# A nanobody against a response regulator

The binder covers a patch of a response regulator where a helix, acidic at both ends and hydrophobic in the middle, lies beside a loop and the start of another helix. All structures and outcomes here are computed predictions, not measurements.

Target sequence: MNHATAHARILLVEDNDAIRLMTTDILSDEGYTVVAAEDAEVALQQLQNLPVFDLLLSDICLPGMNGRDLADNARVLYPSLPIVFMTGFAGAASARKDFLASGMRLLTKPFTLRDLLDTVRTSL

Starting nanobody: QVQLQESGGGLVQAGGSLRLSCAASGRTISNYTMGWFRQAPGKEREFVATISWSGRITYYTDSVKGRFTISRDNAKNTVYLQMNSLKPDDTAVYYCAALDPSSIYFEPEENYDYWGQGTQVTVSS

Backbone model:
Amino acid sequence: MNHATAHARILLVEDNDAIRLMTTDILSDEGYTVVAAEDAEVALQQLQNLPVFDLLLSDICLPGMNGRDLADNARVLYPSLPIVFMTGFAGAASARKDFLASGMRLLTKPFTLRDLLDTVRTSL
Amino acid sequence: QVQLQESGGGLVQAGGSLRLSCAASGRTISNYTMGWFRQAPGKEREFVATISWSGRITYYTDSVKGRFTISRDNAKNTVYLQMNSLKPDDTAVYYCAALDPSSIYFEPEENYDYWGQGTQVTVSS
């Protein structure tokens, strides 16, 4: 049943160095393959590489192209790609309906280690 | 609970080195992300460095990058801060702290459950 998600490949997009490093470490320790990107341009480059990703985990507030634009671009390439947005309270309020759309979910900052792992697991 | 005791502080000339130790007792720190903070006279306590429970992730505030190295020895239940190329601006009381295991945010001091009493580092010209 859940065997396909044990070694899922995750694209993490987070511009805050501390959060990006810790999130990568936590997800990697759970057995996921994590590719981290500091901005949307690096993330778009990674999305064109093989093997494909099983989940896009992205901050909404990124320098330049925001996370919603990144998700739209990713969905052109991979229409069914699950997407989890990381956002603060203000961003969550403004984007809630979009996050309930097909395969998109929200992880509100600040989140705990458990919140992160549960959200990733249930999105795969 | 976790008790933390810092040692290794003292007076050193600019350009010198010190190694701080943080010995833990009461419980192993092997499952804790650990941090160092410092408080200079008249200033708020600030983040200096962190090391994840596995030891694989280290992170430093910009002003100490390349000069300070955090490490841990879980067998000795101890965390270290090697401080090289010290500057007068590094003068402060240095605190060791253990992060709330449920948190991934290691820069805010309010996320740390256990604190040492601090050790004074004074860097003279």

Numbering runs sequentially along each chain, without an antibody scheme. Every change is in the binder, and each round is compared with the parent sequence, the best design so far.

## The acidic patch and its hydrophobic neighbours

Q: Round 1 makes R56Y in CDR2, where the arginine forms a salt bridge with target D29. What happens?

A: The variant comes out far behind in the prediction, with no reliable placement on the target. Tyrosine can hydrogen-bond, but probably cannot replace a positive charge beside aspartate.

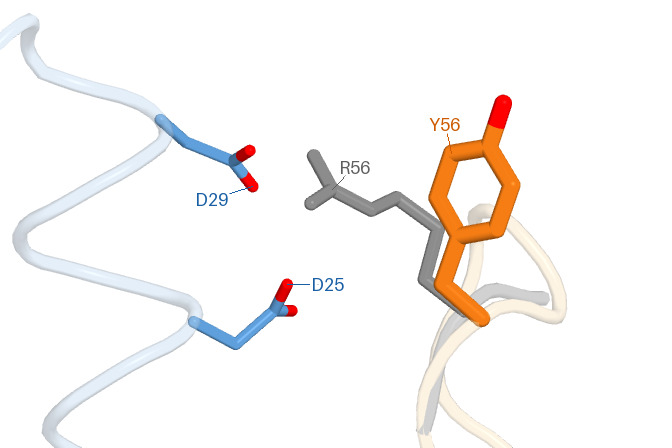
R56Y laid onto the parent pose near D25 and D29, with the old side chain gray, the new one orange and target residues blue. Each close-up shows one of several predicted models, with close polar atoms joined by dashes; the discussion ignores those that don't recur across predictions.

Q: Round 2 pairs S54G in CDR2 with F106G in CDR3. S54 grazes target D25, while F106 rests on A18 and M22. How does the pair fare?

A: It falls far behind, and its pose is uncertain. Glycines remove side-chain packing and loosen loops, so either change could be responsible.

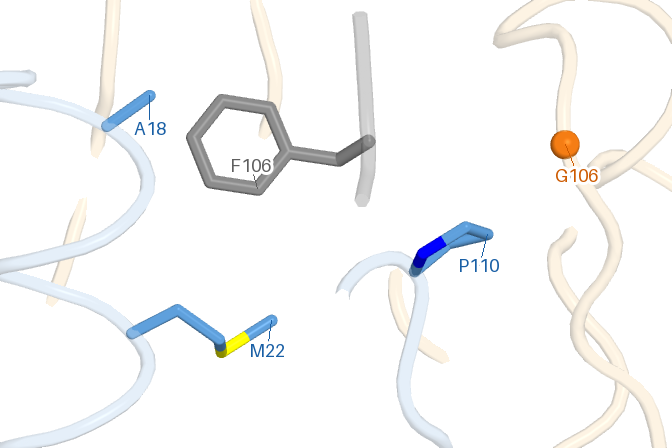
F106G laid onto the parent pose near target A18, M22 and P110.

Q: Round 3 makes S102T and Y105L in CDR3. The backbone of S102 hydrogen-bonds to that of target L113, and Y105 lies against I19 and P110. What follows?

A: The prediction puts it far behind, without a dependable complex. Leucine lacks the broad ring face, and threonine's branch may disturb the backbone bond, but the effects are not separated.

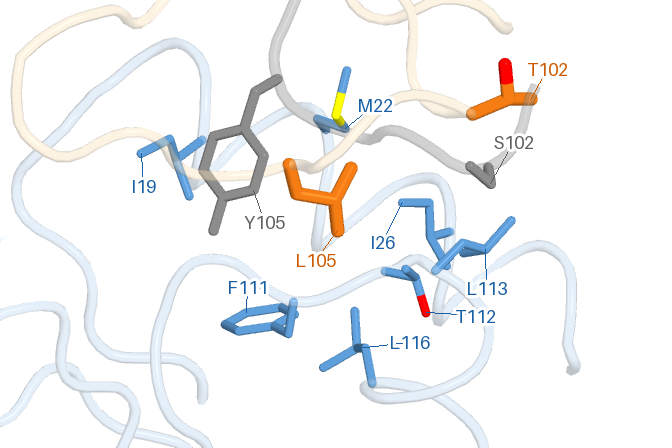
Y105L and S102T with target I19, F111, T112 and L113.

Q: Round 4 tries R56L, replacing the salt-bridge partner of target D29. Where does leucine land?

A: Far behind, with no settled pose. Like tyrosine, it is uncharged, which suggests that this acidic site needs more than bulk.

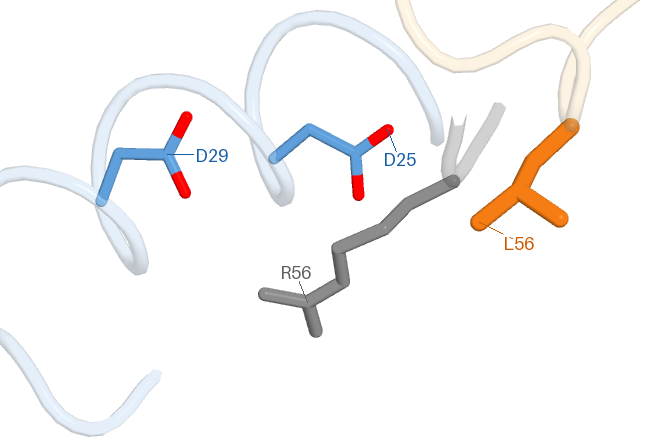
R56L with target D25 and D29.

## CDR3 and the target's loop

Q: Round 5 makes P101K, at a CDR3 proline that only brushes target L113. What is the result?

A: It comes out ahead in the prediction and becomes the parent sequence. Lysine also just brushes L113, but binder I104 gains contact with target T112. Removing proline's constraint may let the loop settle differently; the lysine's own contacts do not explain the gain.

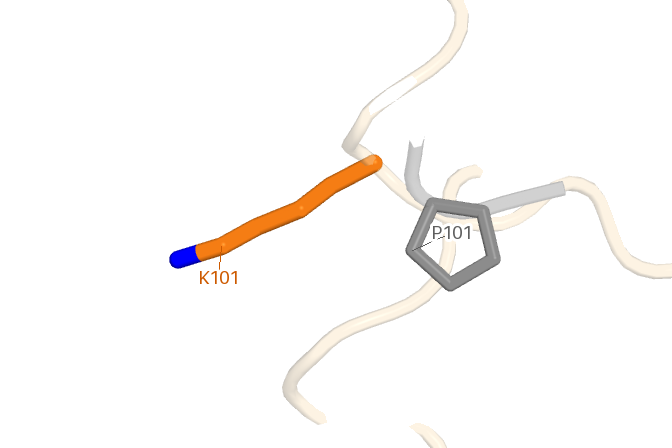
P101K, with no target residue close enough to draw.

Q: Round 6 makes Y105Q, where the ring now touches target I19, P110 and F111. How does glutamine do?

A: It finishes far behind, and no trustworthy pose emerges. A flexible, polar side chain is probably a poor match for this nonpolar surface.

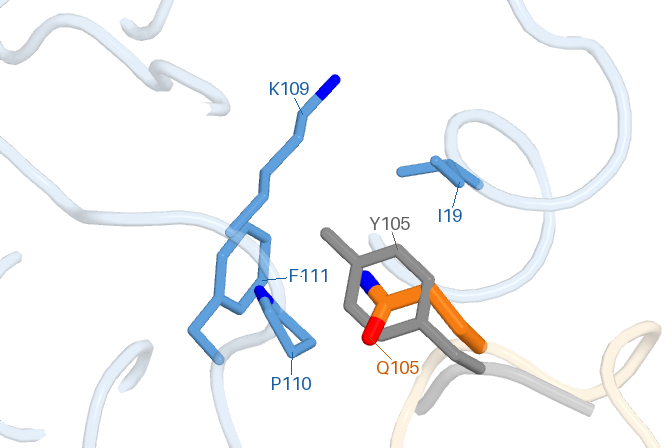
Y105Q with target I19, K109, P110 and F111.

Q: Round 7 combines T33P in CDR1, at a light contact with target M22, and Y105I, at the ring covering I19, P110 and F111. What comes of it?

A: The pair trails far behind, its placement unresolved. Isoleucine is hydrophobic but not flat, and proline may distort CDR1. Either could account for the loss.

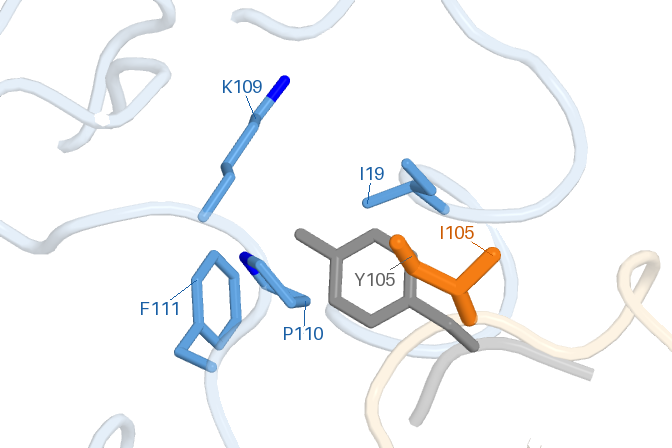
Y105I laid onto the parent pose near target I19, K109, P110 and F111.

Q: Round 8 makes K101Y and S102G. K101 grazes target L113, and S102 makes the backbone bond to it. How do they fare?

A: They come out far behind, with no convincing pose. Glycine can still form that bond, but its flexibility, or the neighbouring ring, may unsettle the loop.

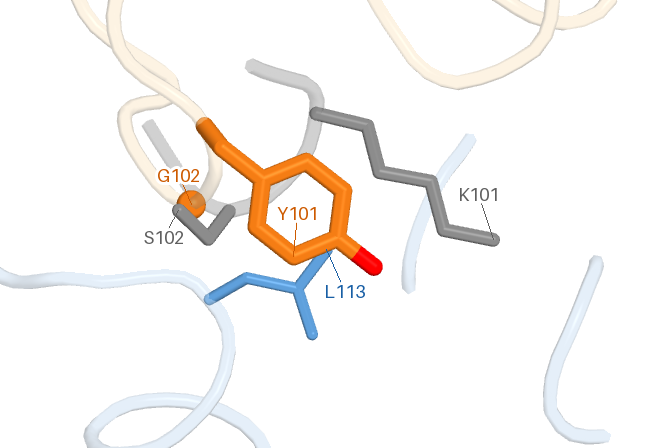
S102G and K101Y with target L113.

Q: Round 9 joins F106I and E107L in CDR3. F106 covers target A18 and M22, while E107 skims A18. What does the prediction say?

A: It places the variant far behind and finds no secure pose. Isoleucine keeps position 106 nonpolar, so losing the charge at 107 may be the problem, though that change is not tested alone.

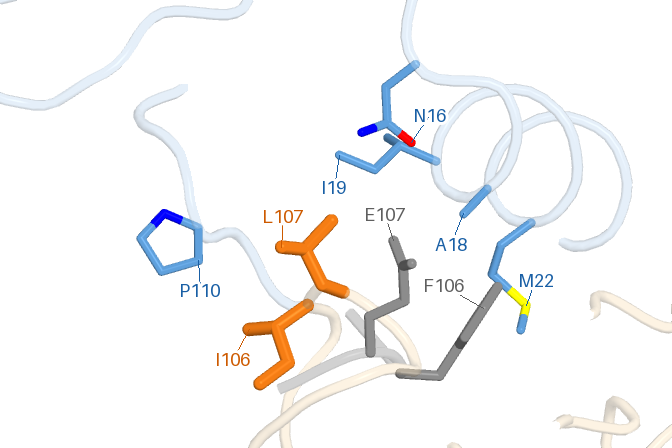
F106I and E107L laid onto the parent pose near target N16, A18, I19 and M22.

## CDR1 and CDR2 along the helix

Q: Round 10 makes R56Q and F106L. R56 now forms salt bridges with both target D25 and D29, and F106 sits on A18 and M22. What happens?

A: The design drops far behind, lacking a reliable pose. Glutamine is polar but neutral, so the result fits the earlier losses at 56, although leucine may contribute.

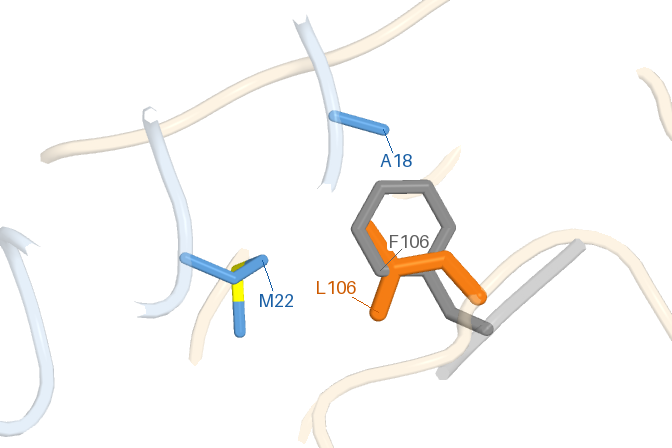
F106L with target A18 and M22.

Q: Round 11 makes T33V, where threonine lightly touches target M22. How does a side chain of similar shape do?

A: It comes out far behind, with an uncertain pose. So faint a contact does not explain this; the hydroxyl may help organize the binder's own loops.

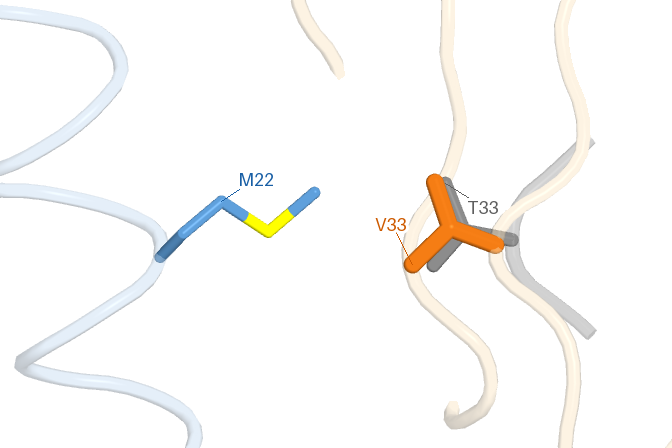
T33V with target M22.

Q: Round 12 makes I57W and Y59F in CDR2. I57 lies against target L21 and D25, and Y59 against D17 and A18. What is the outcome?

A: The prediction leaves it far behind, with no firm placement. Tryptophan may crowd the helix, or the tyrosine hydroxyl may be missed near D17.

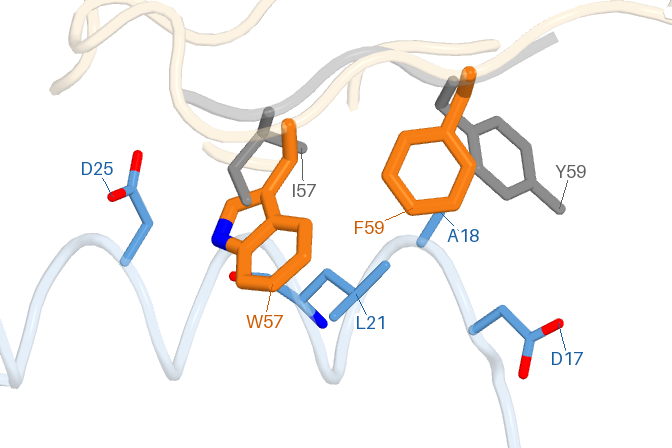
Y59F and I57W with target D17, A18, L21 and D25.

Q: Round 13 pairs S52R in CDR2 with K101W. S52 rests on target M22, and K101 brushes L113. Where does it end up?

A: Far behind, without a credible complex. Arginine may not fit where serine meets the helix, though the tryptophan could also be responsible.

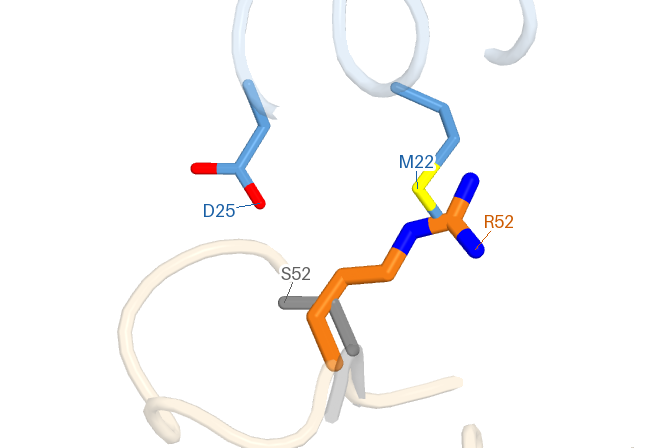
S52R laid onto the parent pose near target M22 and D25.

Q: Round 14 makes I57V and S103N. I57 touches target L21 and D25, while S103 in CDR3 has no consistent target contact. What follows?

A: The pair comes out far ahead in the prediction and becomes the parent sequence. V57 keeps both contacts and adds M22, N103 still has no lasting contact, and binder I104 loses target T112. Valine may let CDR2 sit closer, or asparagine may shape CDR3; neither can take sole credit.

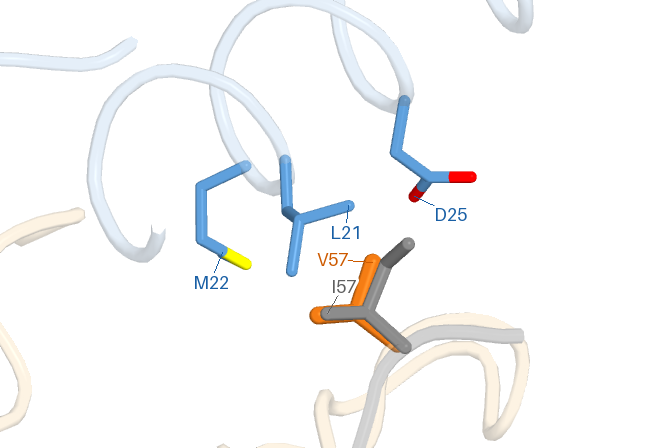
I57V with target L21, M22 and D25.

## Around target I19 and P110

Q: Round 15 makes Y105F and F106I. Y105 covers target I19, P110 and F111, and F106 covers A18 and M22. How do they do together?

A: They come out ahead and are carried into the parent sequence. F105 keeps the ring's contacts and adds K109, while I106 holds A18 and M22. Elsewhere, binder S54 loses a hydrogen bond to target D25, and I104 loses contact with M22. A ring without its hydroxyl may suit this nonpolar patch, but the credit is shared. Position 106 evidently need not be aromatic.

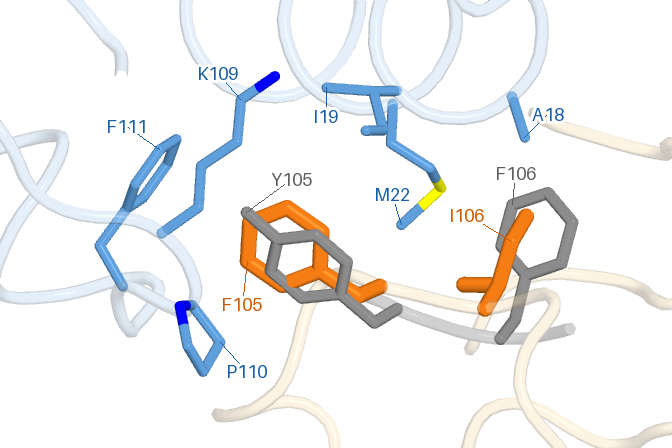
Y105F and F106I with target A18, I19, M22, K109, P110 and F111.

Q: Round 16 makes F105M and E107H. F105 touches target I19, K109, P110 and F111, while E107 grazes N16 and A18. What results?

A: The variant falls far behind in the prediction, and the pose shifts. M105 touches P110 and T112, and H107 skims P110. Binder S52 gains a hydrogen bond to target D25, and W53 bonds to and rests against D29. However, R56 loses its packing against D29, V57 leaves M22, and the S102 backbone bond to L113 disappears. The ring may have helped anchor the pose, though histidine could also drive the shift.

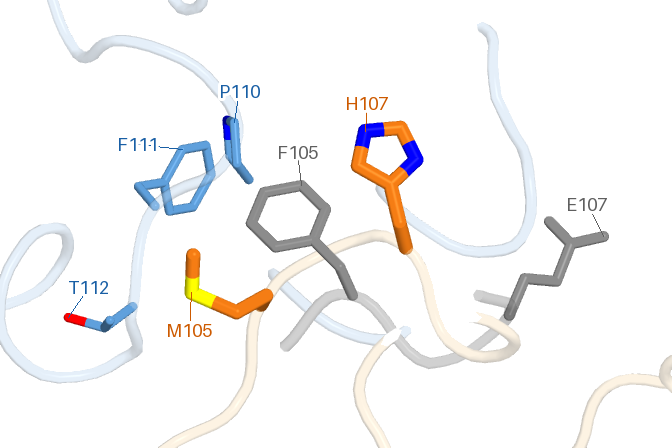
F105M and E107H with target P110, F111 and T112, the old binder laid onto the new pose.

Q: Round 17 combines S52Y, at the contact with target M22, and F105M, at the ring on I19, K109, P110 and F111. How does it fare?

A: It comes out far behind, with no dependable pose. Crowding at 52 and loss of the ring at 105 are both plausible causes.

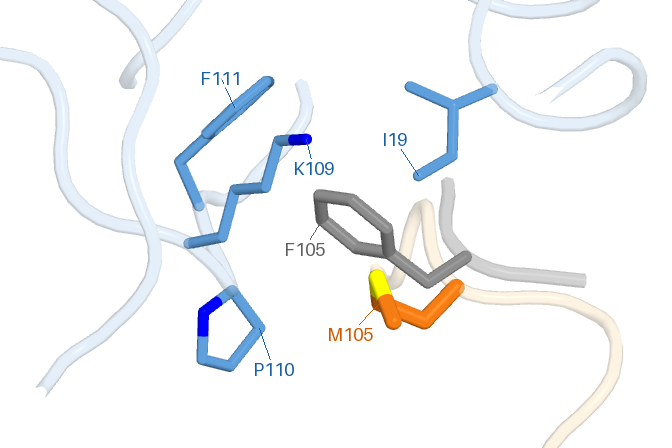
F105M laid onto the parent pose near target I19, K109, P110 and F111.

## What this surface asks of a binder

The best design comes from round 15 and carries I57V, P101K, S103N, Y105F and F106I. It comes out far ahead of the start, with a confidently predicted interface.

Its sequence: QVQLQESGGGLVQAGGSLRLSCAASGRTISNYTMGWFRQAPGKEREFVATISWSGRVTYYTDSVKGRFTISRDNAKNTVYLQMNSLKPDDTAVYYCAALDKSNIFIEPEENYDYWGQGTQVTVSS

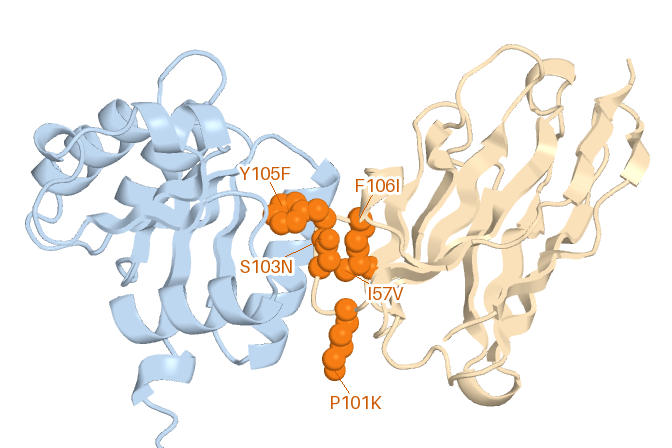
The final complex, with the target pale blue, the binder pale orange and side chains that differ from the start as orange spheres.

The predictions favor a positive charge at binder position 56, where arginine pairs with target D25 and D29, and an aromatic ring at 105, against target I19 and the K109–F111 loop. Between them, binder S52, W53, V57 and I106 surround target M22, with a small side chain favored at 52 and modest hydrophobic ones at 57 and 106. Binder Y59 covers target D17 and A18, I104 meets I26, F111 and L113, and S102 supplies the backbone bond to L113. At 101, lysine is preferred to proline despite little direct contact.

The clearest things to avoid are neutral replacements for R56, glutamine at 105 and valine in place of T33. The predictions also disfavor aliphatic side chains at 105, bulk at 52 or 57, aromatics at 101, and replacing S102 or E107, though that evidence comes only from paired changes.